Substitutions in a minibinder against PraB

The starting design was a 65-residue minibinder that laid an N-terminal loop and its second helix across a largely hydrophobic, strand-rich surface of PraB, the protein activator of alkane oxidation from a Planctomycetota bacterium. All structures and outcomes here are a model's predictions, and none has been verified by measurement.

Target sequence: MQRFAIIALVLSAFVFTARPAQAQVLTKSGTCPGIMNFQVTGAAPFSRLAFIHSANTGSWVIPGGIICGTMSTGLAWPVTFGGWVNANGSGSASVNVNVASASCGRFLQVIDTITCTPTNVVVIN

Starting binder sequence: QAYEPSFSHLGSPESYEENKAELKKMEEALKQMPKGSEEYKRLLAERNFYRYMLEEEEKRLKKEQ

Here is the predicted structure of the unmutated complex.
């Protein structure tokens, strides 16, 4: 805390101008196939979190006219929608998922649909 | 009246029928909501995203035949 006091003065100026490119973090545990846990932290409170995955990393852009349109993902098209999870009041979510072998090796990313920002990408393995 | 998503798997391409059922749940919830409410507008936008993703997945499945 104290070692960031001077940085906090400077960071408050940059925070107002900084883009939240990595505001939330996606982590995983367990092994594919089988039960895996996926956790998101740092999302907006109560945000509906979109789980997306693809065979390849890339830069697919969500089409305009739907939620989060024009946001760049870290995944290559084609992208599969894995479903929604609601973050709690602290901006966190944790889900246990029975992951099919067909999904092993795919790249997963989560989108905070309030802020329209993505997490880092993880591999489902 | 509130829509709560079901989440038990990652929605593999083989789960298309389950995903269609989830879309129907969203559409039924929308019928029961005041159309001017912020909740309605948000769920509608989410439904449009879900529908877009399912339609694209359906196109891929048909091409593989």
């Amino acid at each position: 805390m104290q070692r960031f006091a001077i940085i906090a003065l400077v960071l408050s100026a940059f925070v107002f101008t900084a883009r939240p490119a990595q505001a939330q973090v996606l982590t995983k545990s367990g092994t594919c196939p089988g039960i895996m846990n996926f956790q998101v932290t740092g999302a907006a409170p109560f945000s509906r979190l979109a789980f997306i995955h693809s065979a390849n990393t890339g830069s697919w852009v969500i089409p305009g006219g739907i939620i989060c349109g024009t946001m760049s993902t870290g995944l290559a098209w084609p992208v599969t929608f894995g479903g929604w999870v609601n973050a709690n009041g602290s901006g966190s979510a944790s889900v246990n998922v029975n992951v099919a072998s067909a999904s092993c090796g795919r790249f997963l990313q989560v989108i905070d649909t309030i802020t329209c920002t993505p997490t880092n990408v993880v591999v489902i393995n | 009246q509130a829509y709560e998503p079901s989440f038990s798997h990652l929605g593999s391409p083989e789960s298309y029928e389950e995903n269609k059922a989830e879309l129907k749940k969203m559409e039924e919830a929308l019928k029961q909501m005041p159309k001017g409410s912020e909740e309605y507008k948000r769920l509608l936008a989410e439904r449009n995203f879900y529908r877009y993703m399912l339609e694209e997945e359906e196109k891929r499945l048909k091409k593989e035949q």

In the binder's loop, Y3 and P5 lay against target W84, while F7 and L10 rested on a patch that included target F51, V97 and V99. From helix 2, E46 formed a salt bridge with target R48, and F49, Y50 and M53 gathered around target F81. Each trial altered the best design so far, called the parent.

Trial 1 made the binder substitution R60->T in helix 2, where the arginine had leaned on target P78 and hydrogen-bonded to the backbone of target V79. The change was predicted to be harmless, and the parent stayed. Threonine made no lasting contact, so the arginine's interactions seemed dispensable, although the binder's loop also adjusted, with S8 forming a backbone hydrogen bond to target N98.

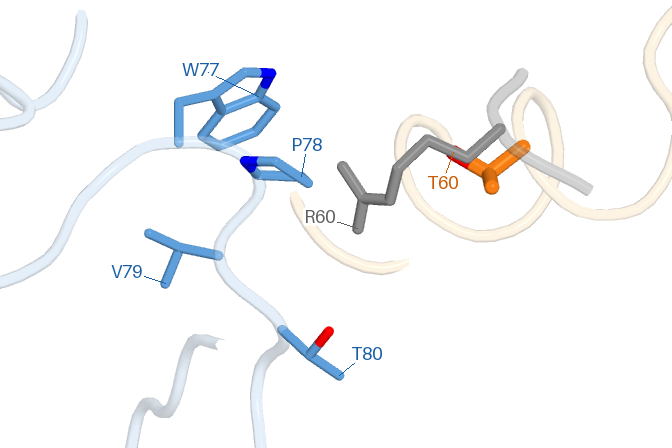
R60->T near target W77, P78, V79 and T80, with the old side chain gray, the new one orange and target residues blue. The close-ups each come from a single predicted structure, whose polar contacts are dashed; the discussion ignores those that don't recur across predictions.

Trial 2 tested Y3->I, replacing a loop tyrosine that lay against target R48 and W84. This was expected to hurt and was dropped. Isoleucine found no stable contact, the binder shifted, and its E4 and P5 both lost target N86, with P5 also leaving W84. A broad, flat ring probably held this end of the loop down better than a short, branched side chain could.

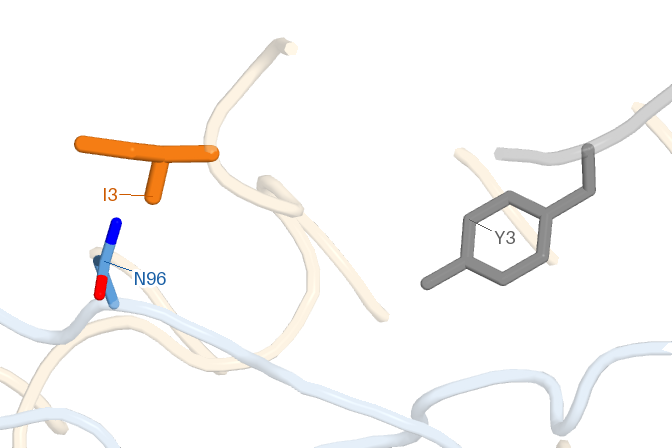
Y3->I with target N96, the old binder overlaid on the new pose.

Trial 3 returned to the arginine beside target P78 and V79 with R60->A. The prediction was again of a harmless change, leaving the parent in place. Alanine had no persistent contact, while binder S8 and L10 formed backbone hydrogen bonds with target N98. As with threonine, giving up the long, charged side chain apparently cost little.

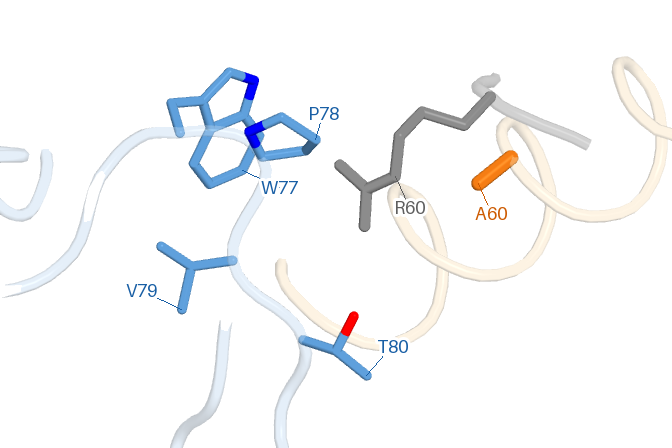
R60->A beside target W77, P78, V79 and T80.

In trial 4, E46->R reversed the charge of the helix 2 glutamate that touched target W84 and paired with target R48. It was predicted to be very harmful and was rejected. The arginine still touched both residues, but a positive charge now sat next to R48, and binder Y3 lost its contact there. Repulsion in place of a salt bridge was the likely cause.

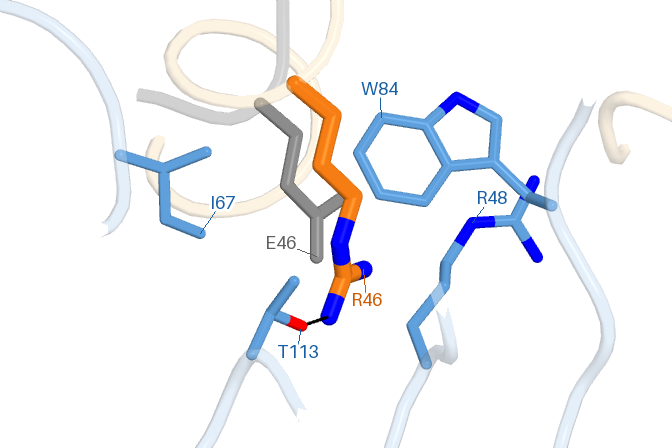
E46->R among target R48, I67, W84 and T113.

Trial 5, Y52->F, removed the hydroxyl from a helix 2 tyrosine resting on target P63 and I66. It was expected neither to help nor to hurt, so tyrosine stayed. Phenylalanine kept those contacts and also reached target W60 and W77. The ring appeared sufficient for this nonpolar patch, and the additional contacts brought no evident gain.

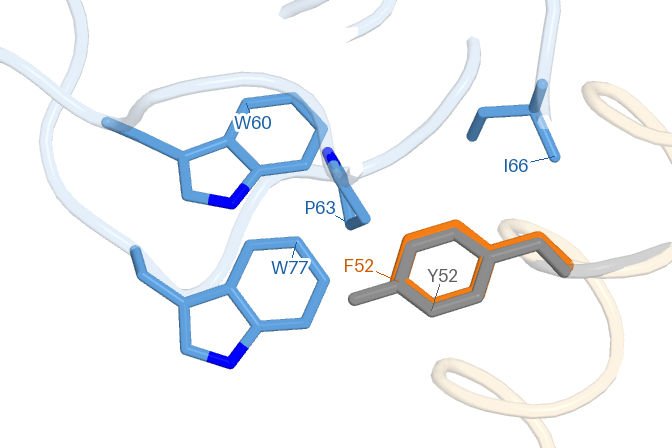
Y52->F with target W60, P63, I66 and W77.

Trial 6 introduced F49->M at a helix 2 position surrounded by target I62, I66, I67, F81 and W84. The substitution was predicted to be harmful and was not kept. Of those residues, methionine touched only I67. Hydrophobicity alone was evidently not enough, and the pocket probably needed the width and rigidity of a ring to engage its aliphatic and aromatic walls together.

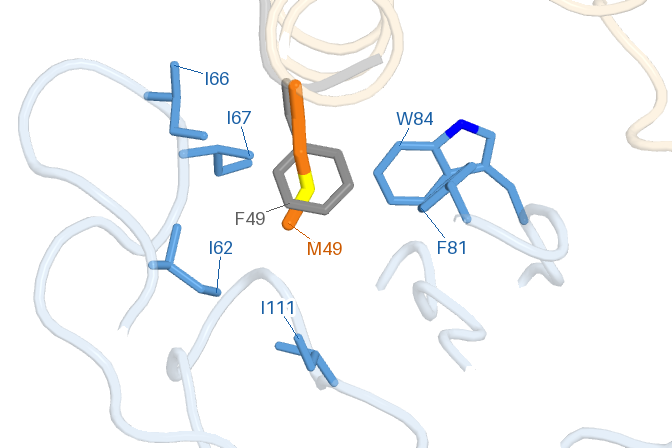
F49->M amid target I62, I66, I67, F81, W84 and I111.

Trial 7 made H9->N in the loop, where histidine only grazed target G82, V97 and N98. This was expected to help, and the variant became the parent. Asparagine was just as peripheral, but binder S8 and L10 now made backbone hydrogen bonds with target N98. Binder L10 also left target F38 and V97 and traded its hydrogen bond to target H53 for packing. Asparagine may have suited that loop shape, but the same rearrangement had accompanied R60->A without benefit, so the contacts alone did not explain the gain.

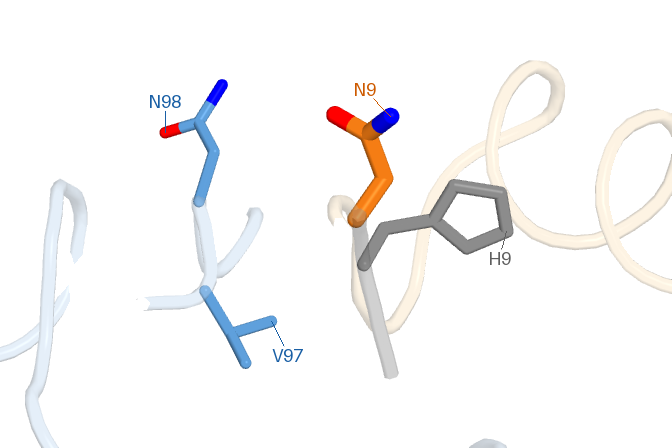
H9->N next to target V97 and N98.

Trial 8 shortened the binder's acidic partner for target R48, which also touched target W84, through E46->D. The model predicted this to be harmless, and the parent was unchanged. Aspartate preserved both the packing and the salt bridge. Set beside the arginine trial, this suggested that negative charge mattered more here than exact length.

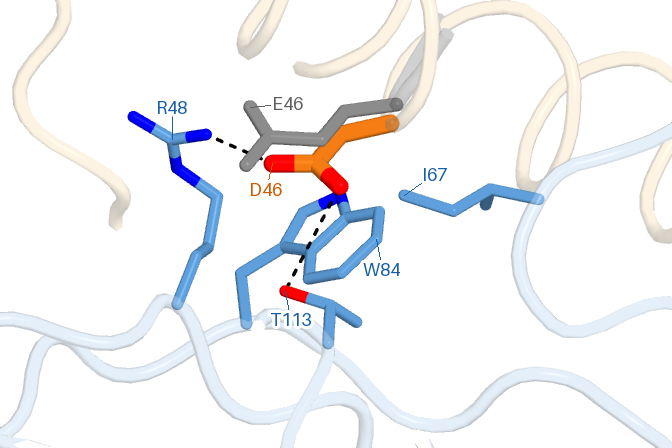
E46->D among target R48, I67, W84 and T113.

Trial 9 combined A45->G and R60->F in helix 2. The alanine had touched target I67, while the arginine had lain on target P78 and hydrogen-bonded to V79 and T80. Together they were expected to hurt, and neither was retained. Glycine made a backbone hydrogen bond with I67, and phenylalanine settled against target H53, T80, A102 and R106. Elsewhere, binder M26 lost target W84 and binder M53 lost target W60. Glycine may have loosened the helix, or the new ring may have displaced it, but the pairing left the cause unresolved.

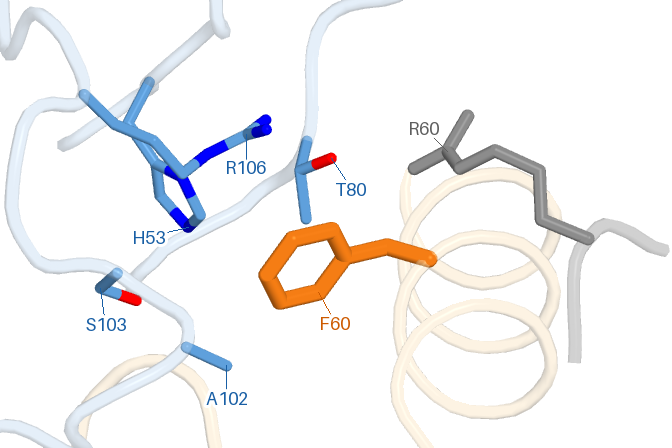
R60->F with target H53, T80, A102, S103 and R106, the old binder overlaid on the new pose.

Trial 10 tried F49->R on the binder ring enclosed by target I62, I66, I67, F81 and W84. The change was predicted to be severely harmful and was discarded. The model could no longer place the binder reliably, leaving no contacts to interpret. Burying a charge among nonpolar side chains was a plausible reason, on top of losing the ring.

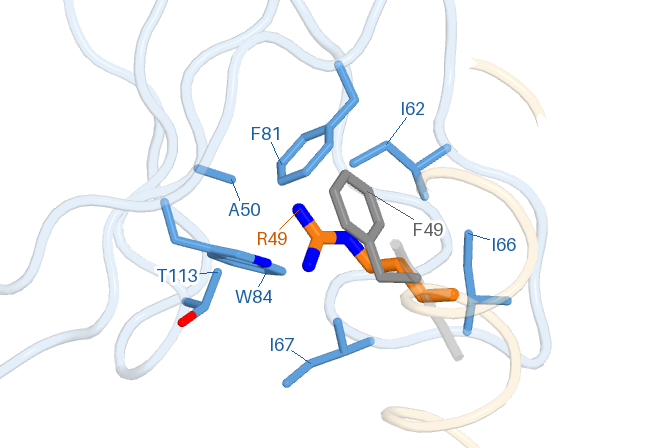
F49->R with target A50, I62, I66, I67, F81, W84 and T113.

Trial 11 paired S8->K in the loop with R42->Q in helix 2. The serine's backbone had hydrogen-bonded to target N98, and the arginine had bonded to the backbone of target T113. The pair was predicted to be helpful, and both entered the parent. Lysine kept the backbone bond, while glutamine only brushed target I67 and T113. Binder E46 gained a hydrogen bond to T113, and binder N19 in helix 1 gained one to the backbone of target G82. Removing the arginine may have freed T113 for the glutamate, although neither substitution was tested alone.

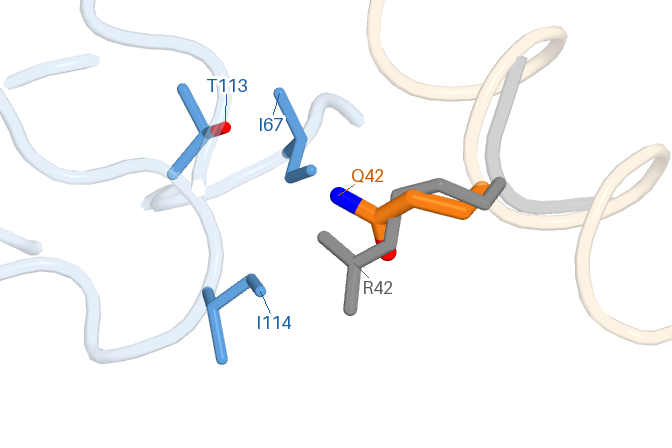
R42->Q near target I67, T113 and I114.

Trial 12 made M53->L in helix 2, where methionine stretched across target W60, W77, V79, T80 and F81. Leucine was expected to hurt, so methionine remained. The new side chain still met the aromatic residues but no longer reached V79 or T80. A longer, unbranched chain probably followed this surface more closely.

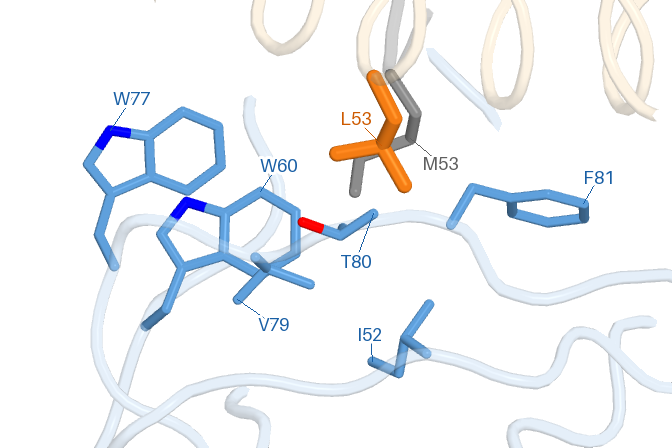
M53->L with target I52, W60, W77, V79, T80 and F81.

Trial 13 brought together L10->I and E56->I. The loop leucine had touched target H53, G82 and V99 and made backbone bonds with N98 and A100, while the helix 2 glutamate had rested on target W77. The combination was predicted to be strongly harmful and was set aside. Both isoleucines kept these contacts, and binder I10 added target V97. However, binder N19 lost its bond to target G82, and binder M26 and R60 lost their packing on target W84 and P78, respectively. Branching close to the backbone may have strained the loop or helix, but neither substitution could be singled out.

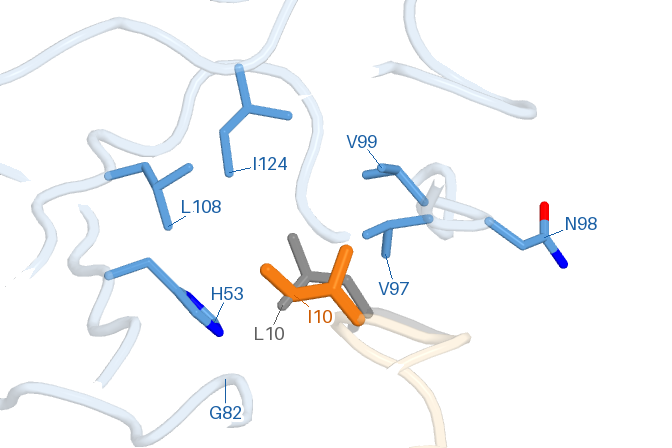
L10->I with target H53, G82, V97, N98, V99, L108 and I124.

Trial 14 tested F7->L on the loop ring that covered target F51, G82, G83, V95 and V97. It was expected to hurt badly and was not adopted. Leucine kept F51 and V97 and touched target V85, but lost V95 and the glycines. Binder N19 and E46 also lost their hydrogen bonds to target G82 and T113. Glycines leave a strand's backbone exposed, and a flat ring probably covered it better than leucine could.

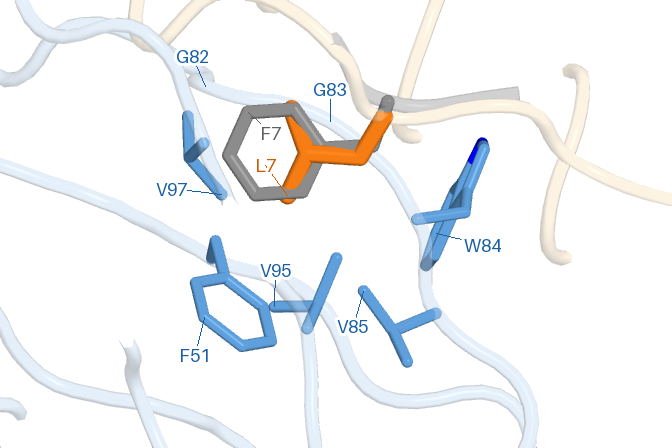
F7->L over target F51, G82, G83, W84, V85, V95 and V97.

Trial 15 reversed the charge of the binder residue lying on target W77 with E56->K. The prediction was that this would be harmless, and the parent stood. Lysine rested on the same tryptophan, while binder E57 replaced binder R60 in hydrogen-bonding to target T80. The contact with W77 likely relied on the side chain's methylene groups, whichever charge lay at the tip.

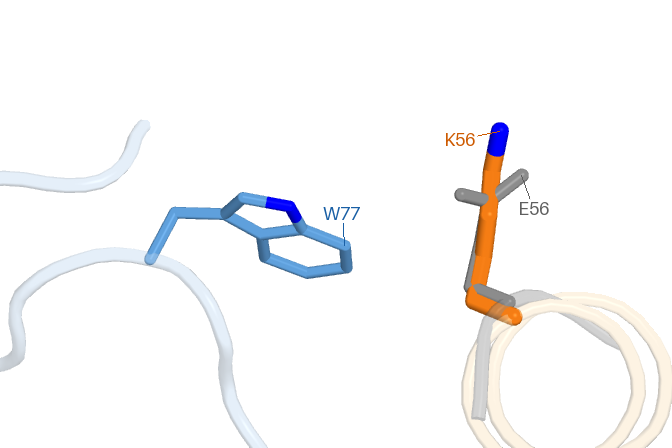
E56->K against target W77.

In trial 16, Y50->Q replaced a helix 2 tyrosine lying against target F81 and W84. The substitution was predicted to be helpful and was carried into the parent. Glutamine kept both contacts and added a hydrogen bond to W84, while binder N19 came to rest against F81. A slimmer side chain with a polar tip seemed to suit this spot, supplying a bonding partner and perhaps leaving more room for helix 1.

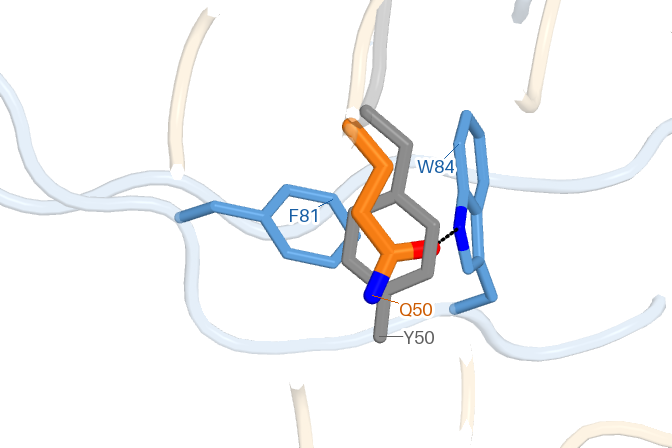
Y50->Q beside target F81 and W84.

Trial 17 combined Y3->N and F49->K. The tyrosine had lain on target R48 and W84, and the phenylalanine had sat among target I52, I62, I66, I67, F81 and W84. This pair was expected to hurt greatly and was rejected. No dependable binding arrangement emerged. Replacing either ring had been unfavorable before, and a buried lysine was a plausible culprit, but the two effects could not be separated.

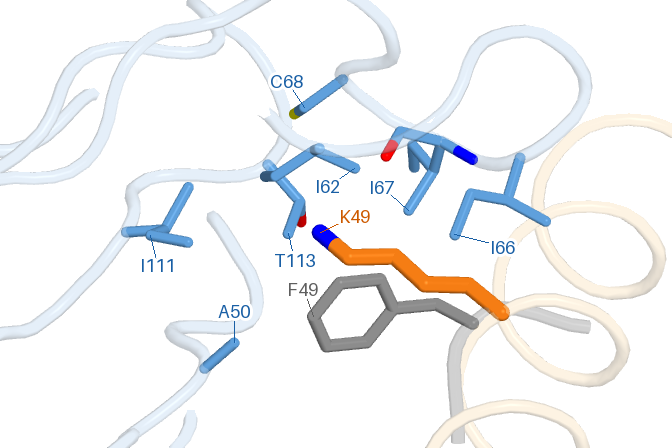
F49->K with target A50, I62, I66, I67, C68, I111 and T113, the variant overlaid on the earlier design's pose.

The best design came from trial 16 and carried S8->K, H9->N, R42->Q and Y50->Q. It was predicted to be far better than the start, with a confidently modelled interface.

Final binder sequence: QAYEPSFKNLGSPESYEENKAELKKMEEALKQMPKGSEEYKQLLAERNFQRYMLEEEEKRLKKEQ

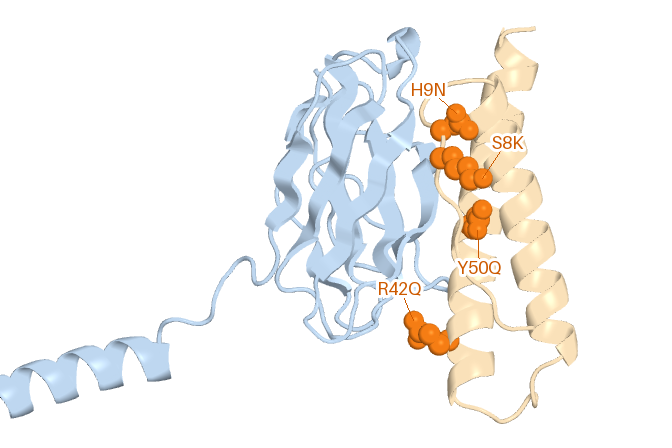
The final complex, with the target pale blue, the binder pale orange and side chains that differ from the start as orange spheres.

For this target, the predictions favored aromatic rings at binder positions 49, in the pocket bounded by target I62, I66, I67, F81 and W84; 7, over target F51, G82 and G83; and 3, against target R48 and W84. They also favored an acid of either length at binder position 46 opposite target R48, methionine at 53 reaching target V79 and T80, and glutamine at 50 bonding to target W84. In the best design's loop, N9 sat between backbone hydrogen bonds to target N98, while K8 and Q42 were supported only as a pair. Binder position 52 accepted either ring tried, 56 either charge, and 60 small residues. The predictions argued against positive charge facing target R48 or inside the hydrophobic pocket, and against trading the rings at binder positions 3, 7 and 49 for aliphatic side chains.